# Shaping a nanobody against the MacB ABC transporter domain

The target is the ABC transporter domain of the macrolide export ATP-binding/permease protein MacB from Mannheimia succiniciproducens: IEIKELNRYFGEGENTVHVLKNISVNIEKGDFVAIIGQSGSGKSTLMNIIGCLDTATSGSYKIDGKETNELTSDQLSDLRSQKFGFIFQRYNLLSALTAAENVALPAIYAGKSQSERLARAEELLKKLGLDGKEKNKPSELSGGQQQRVSIARALMNGGEIILADEPTGALDSHSGENVLEILRQLHSEGHTIIMVTHDKNIAASANRIIEIKDGEIIDDTQKHPVQNTVNNQSKAKSR

The starting binder is a 113-residue nanobody: QVQLQESGGGLVQPGGSLRLSCAASGTPLSALAQGWYRQAPGKERELVASIFLGIETDYAESVEGRFTISRDNVKNTLYLQMNSLKPEDTAMYYCRDNWYNSWGQGTQVTVSS

Here is the predicted structure of the unmutated complex.
């Protein structure tokens, strides 16, 4: 993910609001990034643009070297379904559908049969400790279990990049820690995790913390140093 | 690839106890979900107990209150403590790491007088 001088405006004329102000940031494959900021800082707007749920007003957003500004609506929809898995604070589950049916939804447009989609959805639910609950509806599940269904849904098409908007915000501390442990496991297996939260304790689970204030990045802290150079002129500690 | 090895099965009288162990090697157990399953003669394999994140447990109704699943992260081992055993508990018992979809070979438990 490569973002350069990204801007987002809402409204027109005198009612125009400049929500994102010249955002430049690179997120590497396999990163675990927390985006923090207060309400109204623009953090969710940034996540929506990263997830191709919204389009920047100006600037460059490339994914895998490909400029998203030049994609058609159909190409963006394909990119969104193939690259991103979404986790929302309030789960966003369809109450009329079972857990397995909710998990399988993202694969409807991937051209797979219903039996293939449900079989994969059931395996994802088992991976997340919901063996035996595949036919339960959201009302029959705890909030922590509903969030695990939502996480399984995010993985249905592979979940190369997981976008999580306040993933523990509706959960008690115990259930919230369980969700964070799932995200850590996903990261350890090579998934890219981008999490939006206002809670610094939750953000501490990430390897990189980006703070946004009033539409601007004001801090970008990495727990592990980025490689300084690709040049290996010296093979020893001293030359 | 995680490799799972069950042990602790055997012949026991009704009302007795057994502790099954499932040792992981190759790679550790996943941090997420594991379970014990059993297959009685002439029946399909069924979930007996599950554990999530080493702490959240769930049990089949037929064993609730008698069986306890636990995980020891230091020993990298999953356990099933089986108390008050009944003849209907006779089965081949299997452990599974659900995240890796890895099964053990099974250990036989036989409860008879």
């Amino acid at each position: 993910i490569e973002i350069k001088e990204l801007n987002r405006y809402f409204g027109e004329g005198e009612n125009t609001v400049h929500v994102l102000k010249n955002i430049s940031v690179n997120i590497e494959k396999g990163d675990f990034v927390a985006i923090i900021g207060q309400s109204g800082s623009g953090k969710s707007t940034l996540m929506n643009i990263i997830g191709c749920l919204d389009t920047a007003t100006s600037g460059s957003y490339k994914i895998d070297g490909k400029e998203t500004n030049e994609l058609t609506s159909d190409q963006l929809s394909d990119l969104r379904s193939q690259k991103f898995g979404f986790i929302f604070q309030r789960y966003n589950l369809l109450s009329a559908l079972t857990a397995a049916e909710n998990v399988a939804l993202p694969a409807i447009y991937a051209g797979k049969s219903q039996s293939e989609r449900l079989a994969r959805a059931e395996e994802l639910l088992k991976k997340l400790g919901l063996d035996g609950k595949e036919k339960n509806k959201p009302s029959e599940l705890s909030g922590g279990q509903q969030q695990r269904v939502s996480i399984a849904r995010a993985l249905m098409n592979g979940g190369e990049i997981i976008l999580a908007d306040e993933p523990t915000g509706a959960l008690d501390s115990h259930s919230g820690e369980n969700v964070l442990e799932i995200l850590r496991q996903l990261h350890s297996e090579g998934h890219t995790i981008i999490m939006v939260t206002h809670d610094k304790n939750i953000a501490a689970s990430a390897n990189r913390i980006i703070e946004i204030k009033d539409g601007e990045i004001i801090d970008d802290t990495q727990k592990h140093p980025v490689q300084n150079t690709v040049n290996n002129q010296s093979k020893a500690k001293s030359r | 690839q995680v490799q799972l090895q069950e042990s602790g099965g055997g012949l026991v009288q009704p009302g007795g106890s057994l502790r099954l162990s499932c040792a992981a090697s190759g790679t550790p157990l996943s941090a997420l979900a594991q379970g014990w399953y059993r297959q009685a003669p002439g029946k399909e394999r069924e979930l007996v107990a599950s554990i999530f994140l080493g702490i959240e447990t769930d049990y089949a109704e037929s064993v609730e209150g008698r069986f306890t699943i636990s995980r020891d992260n230091v020993k990298n081992t999953l356990y099933l403590q089986m108390n008050s055993l009944k003849p209907e508990d006779t089965a081949m018992y299997y452990c599974r790491d659900n995240w890796y979809n890895s099964w053990g070979q099974g250990t036989q438990v036989t409860v008879s007088s």

The site spans helical surfaces around the target's Lys127, Arg148 and Ile182, along with a loop carrying Gly129, Asp131 and Lys133. The nanobody meets it with its three binding loops, CDR1 to CDR3, and part of its framework. Numbering is sequential along each chain, not by an antibody scheme. Every structure and binding outcome here is a computed prediction, not a measurement.

## CDR2 and the helices it faces

The binder's Glu56 forms a salt bridge with the target's Arg148. Is E56K predicted to hold the target more firmly than the starting design does? No, less firmly. The mutant has no reliable modelled pose, but a likely reason is that lysine puts a positive charge beside another, replacing attraction with repulsion.

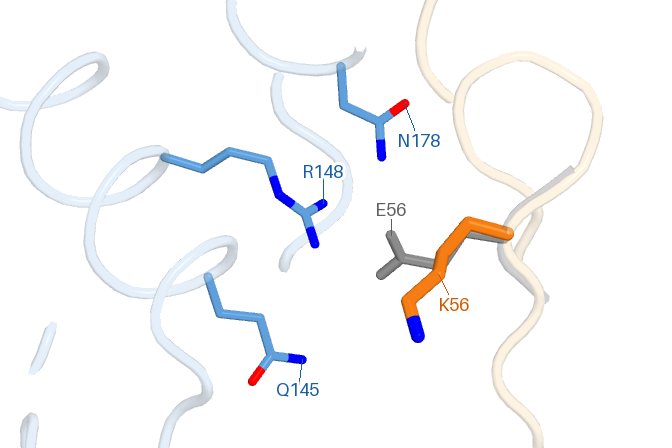
E56K near the target's Gln145, Arg148 and Asn178, with the old side chain gray, the new one orange and target residues blue. Only one of the repeated predictions is pictured each time, with dashes for its possible hydrogen bonds; the description keeps to bonds found in a majority of the models.

The binder's Phe52 rests against the target's Leu128, Gly129, Arg148 and Ile182. Would F52I make the complex more or less stable? Less stable, by prediction, and its placement becomes uncertain. Isoleucine is hydrophobic too, but its smaller, branched shape probably cannot cover the surface that a flat ring does.

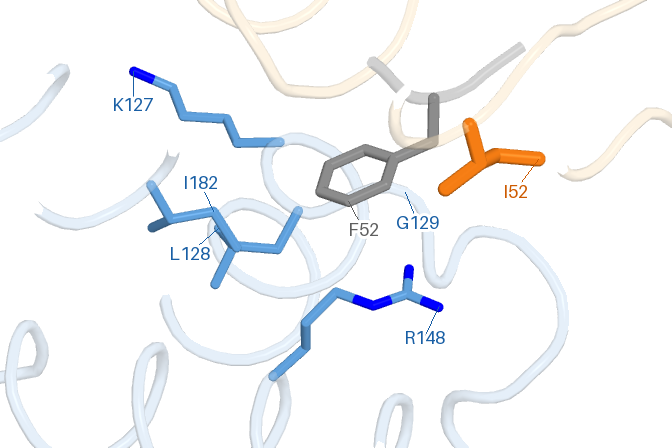
F52I among the target's Lys127, Leu128, Gly129, Arg148 and Ile182.

The binder's Leu53 lies against the target's Asn178 and Glu181. Is the L53R mutant expected to bind less well than the starting design? No, it is predicted to bind far better, and it becomes the current lead. Arginine keeps that packing while adding a hydrogen bond to Asn178 and a salt bridge with Glu181, and the binder's Phe52 now reaches Asn178 too. This polar patch seems to suit a side chain that can bond with it.

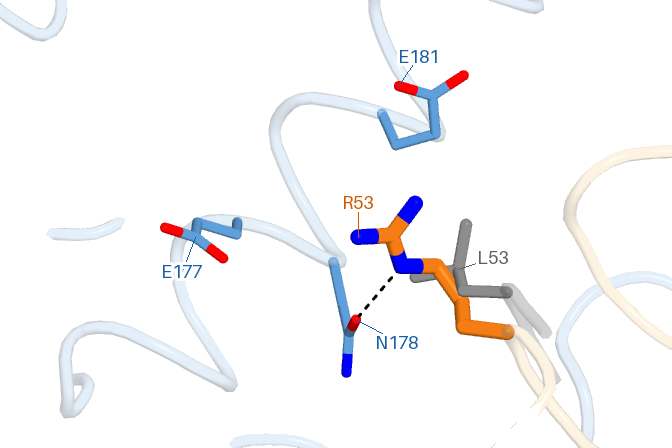
L53R beside the target's Glu177, Asn178 and Glu181.

## CDR1 and the end of CDR3

The binder's Ala31 only grazes the target's Glu181, and its Asn101 has no lasting contact with the target. Does A31P/N101G give a firmer predicted grip than the current lead? Yes, and both swaps carry forward. Pro31 settles against the target's Gln185, Gly101 still has no steady partner, and the binder's Asn98 loses a hydrogen bond to the backbone of the target's Lys126. Proline may add packing and stiffen CDR1, but neither swap can be credited alone.

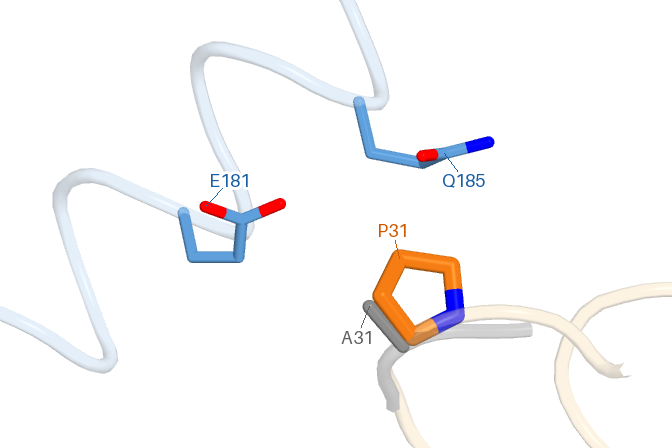
A31P beside the target's Glu181 and Gln185.

## Around the target's Arg148 and Lys126

Return to the binder's Glu56, still paired with the target's Arg148. Would the complex be more or less stable with E56F? It is computed to be less stable. The ring merely brushes the target's Asn178, and the salt bridge is gone. Since both lysine and phenylalanine fall short here, the negative charge is probably what counts.

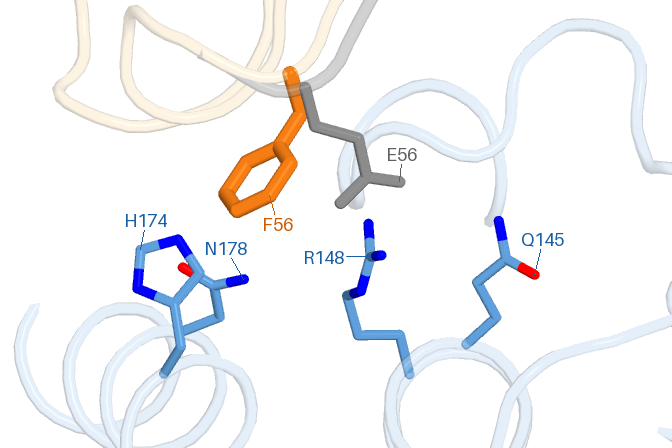
E56F with the target's Gln145, Arg148, His174 and Asn178.

In CDR3, Arg96 makes a salt bridge with the target's Glu123 but also sits near the target's positively charged Lys126. Does R96N weaken predicted binding? No, it comes out about the same, and the current lead keeps arginine. Asn96 hydrogen-bonds to Lys126, so the new bond and the relief from repulsion may offset the lost salt bridge.

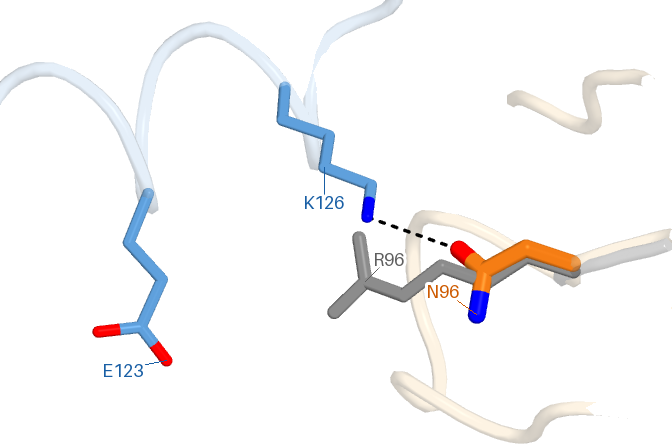
R96N near the target's Glu123 and Lys126.

The binder's Asn98 leans on that same Lys126. Would you expect N98D to hold the target more firmly? The prediction is that it holds less firmly. Asp98 still touches the lysine, but its charge lies close to the target's Asp131. Repulsion between the acids plausibly outweighs any attraction to Lys126, which is why every neighbour of a new charge deserves a look. The binder's Ile55 gains packing against the target's His174, without making up the difference.

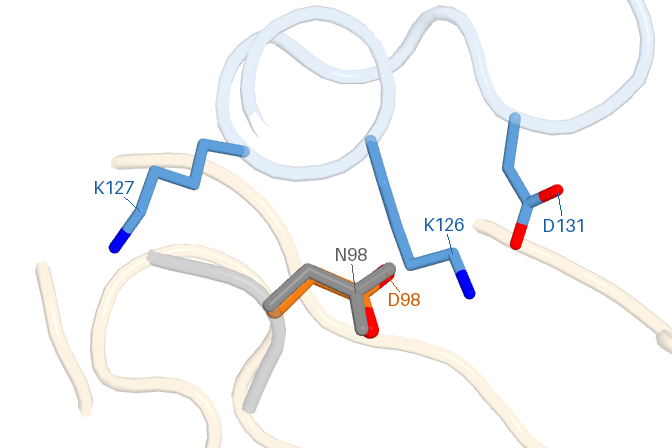
N98D with the target's Lys126, Lys127 and Asp131.

## The surface from Lys127 to Gly129

In the current lead, Phe52 contacts the target's Leu128, Gly129, Arg148, Asn178 and Ile182. If F52S goes in, is the complex more or less stable? Far less stable, the prediction says, with no dependable pose. Small, polar serine presumably leaves most of the ring's space empty.

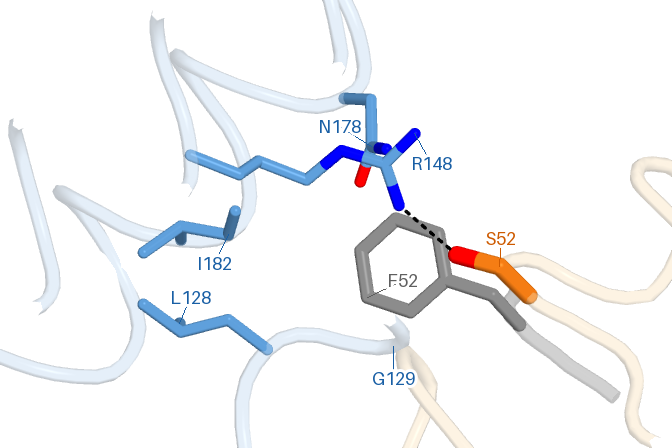
F52S among the target's Leu128, Gly129, Arg148, Asn178 and Ile182.

F52I/I55L replaces that same ring together with the binder's Ile55, which only skims the target's His174. Is this mutant predicted to bind less well than the current lead? Yes, far less well, and its contacts cannot be reliably assigned. Losing the ring is the likely cause, since F52I alone also sets the starting design back, though a share for I55L cannot be excluded.

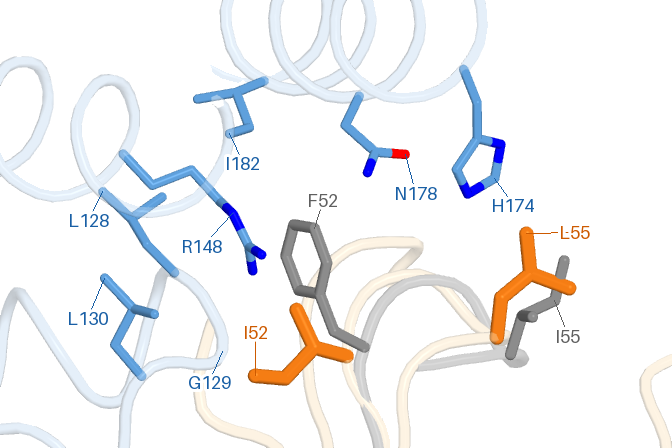
F52I/I55L laid onto the earlier design's pose, near target residues including Leu128, Gly129, Arg148, His174 and Ile182.

In CDR1, Ala33 lightly touches the target's Lys126, Lys127 and Gly129. Does A33K tighten the modelled hold on the target? No, predicted binding is far weaker, and no convincing pose emerges. A long, positive side chain may be both crowded here and repelled by the target's lysines.

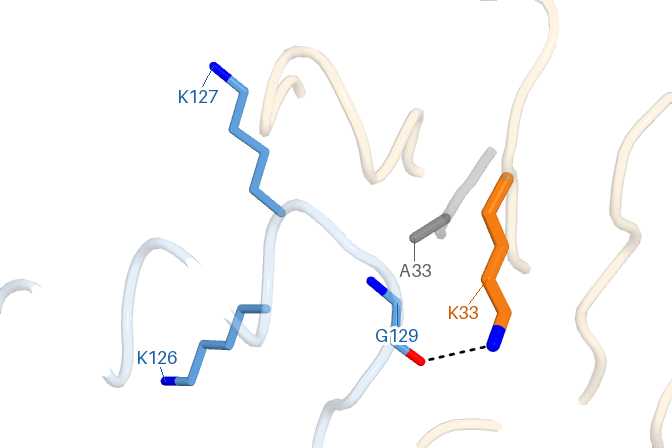
A33K beside the target's Lys126, Lys127 and Gly129.

The binder's Trp99 nestles against the target's Lys127, Leu128, Gln185, Leu186 and Glu189, with a backbone hydrogen bond to Lys127 and a further hydrogen bond to Glu189. Would W99I raise or lower the stability of the complex? It lowers the computed stability sharply. Ile99 retains only the packing against Lys127 and Gln185. Tryptophan's broad ring, which can also donate a hydrogen bond, appears well matched to this partly greasy, partly polar surface.

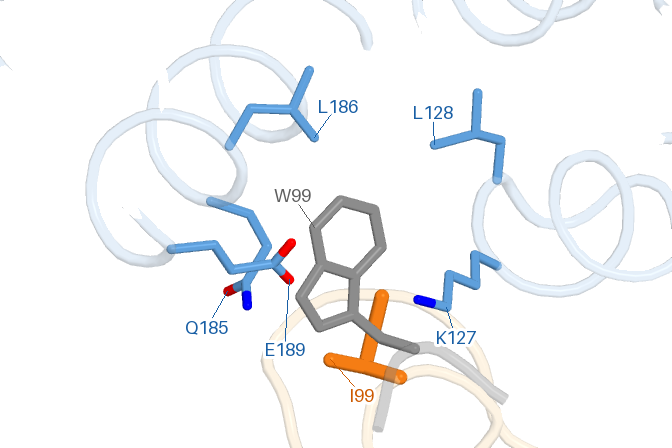
W99I among the target's Lys127, Leu128, Gln185, Leu186 and Glu189.

## Along CDR2 and CDR1

In the current lead, Arg53 lies against the target's Asn178 and Glu181 and hydrogen-bonds to Asn178, though its earlier salt bridge is not seen. Is the reversal R53L predicted to bind less well? Yes, less well. Leucine keeps the packing but cannot make the hydrogen bond, and the binder's Phe52 loses contact with Asn178. Either loss could contribute.

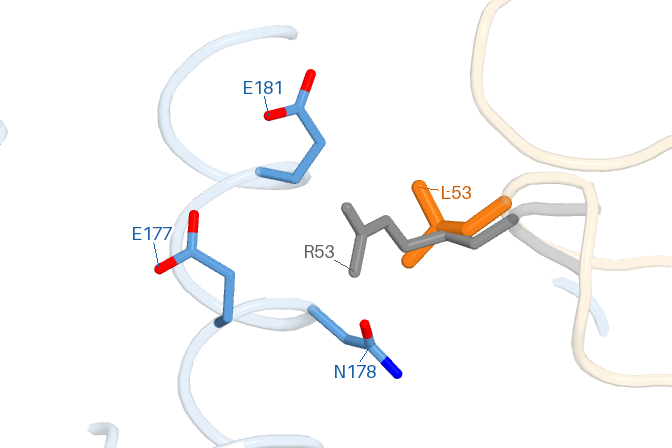
R53L beside the target's Glu177, Asn178 and Glu181.

R53S offers the same target residues, Asn178 and Glu181, a short polar side chain. Is the target expected to be held more firmly? No, about as firmly in the prediction, and arginine stays. Serine gives up the packing but keeps the hydrogen bond to Asn178. Set beside the leucine result, this suggests that the bond matters more than bulk or positive charge.

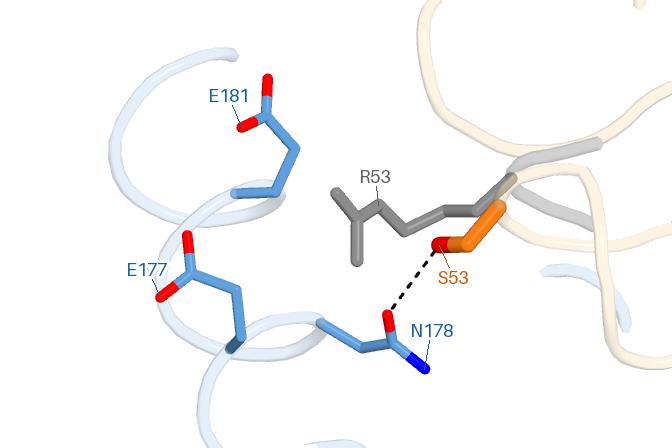
R53S beside the target's Glu177, Asn178 and Glu181.

A33D/R53K changes both the binder's Ala33, which grazes the target's Lys126, Lys127 and Gly129, and its Arg53, which bonds to the target's Asn178. Is the complex more or less stable? It is predicted to be far less stable, with no trustworthy pose. The swaps are not tested separately, but suspicion falls on A33D, because position 53 tolerates a change as large as serine. If so, position 33 disfavours either charge, perhaps for lack of room.

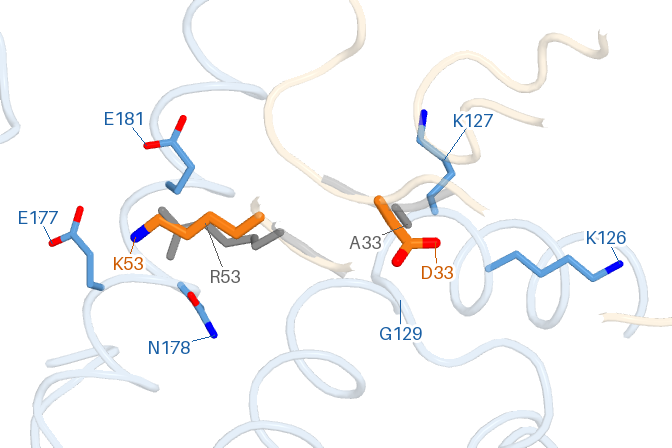
A33D/R53K with the target's Lys126, Lys127, Gly129, Glu177, Asn178 and Glu181.

The binder's Asp58 forms a salt bridge with Lys133 in the target's loop. Does D58R bind less well in the model than the current lead? Yes, predicted binding is far poorer, and the nanobody's placement is unclear. As at position 56, reversing the charge probably turns an attractive pair into a repulsive one.

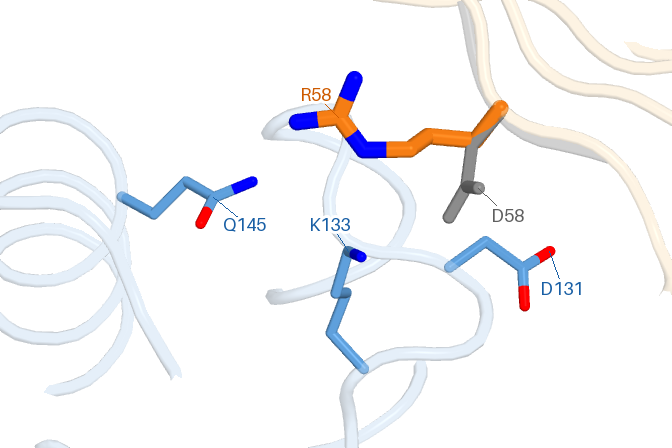
D58R laid onto the earlier design's pose, near the target's Asp131, Lys133 and Gln145.

The binder's Ile55 makes only glancing contact with the target's His174. Does I55S leave the target more firmly bound in the model? Yes, predicted binding improves, and this mutant becomes the current lead. Ser55 touches His174 just as lightly, but the binder's Arg53 regains its salt bridge with the target's Glu181, and the binder's Glu56 gains a hydrogen bond to the target's Gln145. The benefit may be indirect, with a smaller residue letting its CDR2 neighbours settle into place.

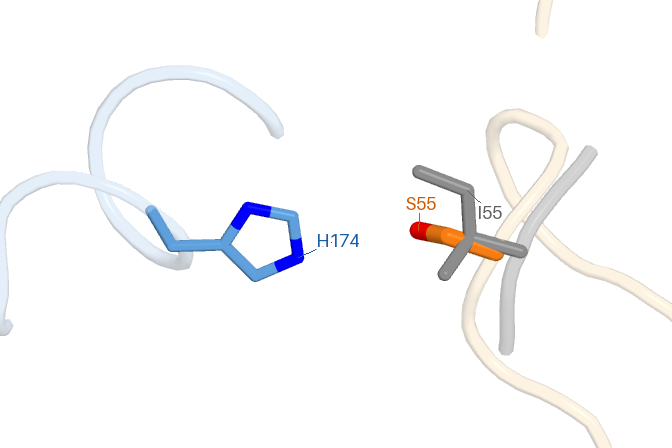
I55S beside the target's His174.

In CDR1, Leu32 sits against the target's Glu181, Ile182 and Gln185. Would L32V make the complex more or less stable? It is computed to be about equally stable, so leucine stays. Valine only brushes the target's Lys127, Leu128, Ile182 and Gln185, and the binder's Arg53 loses its salt bridge. In possible compensation, the binder's Trp99 reaches Ile182, and its Arg96 is no longer close to the target's Lys126.

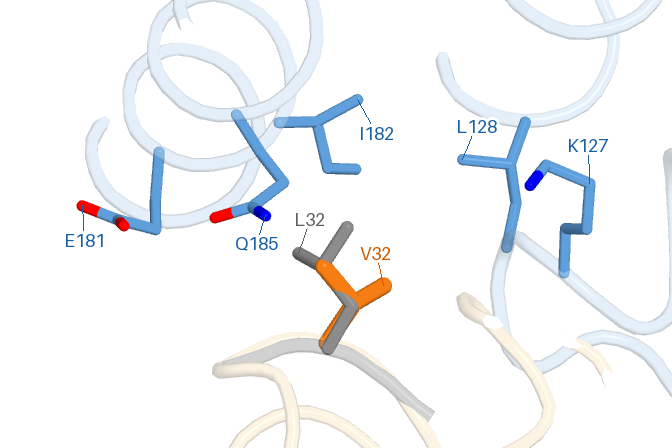
L32V among the target's Lys127, Leu128, Glu181, Ile182 and Gln185.

## The whole interface

The best design carries A31P/L53R/I55S/N101G and is predicted to bind far better than the start: QVQLQESGGGLVQPGGSLRLSCAASGTPLSPLAQGWYRQAPGKERELVASIFRGSETDYAESVEGRFTISRDNVKNTLYLQMNSLKPEDTAMYYCRDNWYGSWGQGTQVTVSS

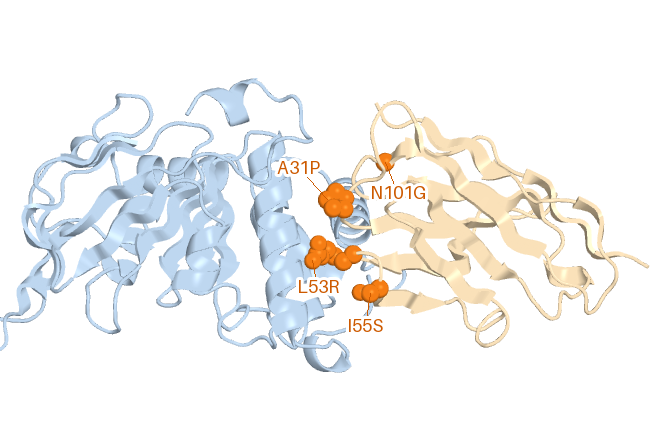
The final complex, with the target pale blue, the binder pale orange and the side chains that differ from the start as orange spheres.

The predictions favor large aromatic side chains at binder positions 52 and 99. Phe52 covers the target's Leu128, Gly129 and Ile182, while Trp99 spans the surface from the target's Lys127 to Leu186 and Glu189. Around them, the predictions favor acids at binder positions 56 and 58, facing the target's Arg148 and Lys133, and a side chain at 53, arginine or serine, that can hydrogen-bond to the target's Asn178.

Elsewhere in the binder, they favor keeping alanine at 33, placing a small polar residue at 55, and taking Pro31 and Gly101 together. There is some latitude at 32, for leucine or valine, and at 96, for arginine or asparagine. They argue against shrinking either aromatic residue, giving up either acid, returning to leucine at 53, putting a larger charged side chain at 33, or placing an acid at 98 beside the target's Asp131.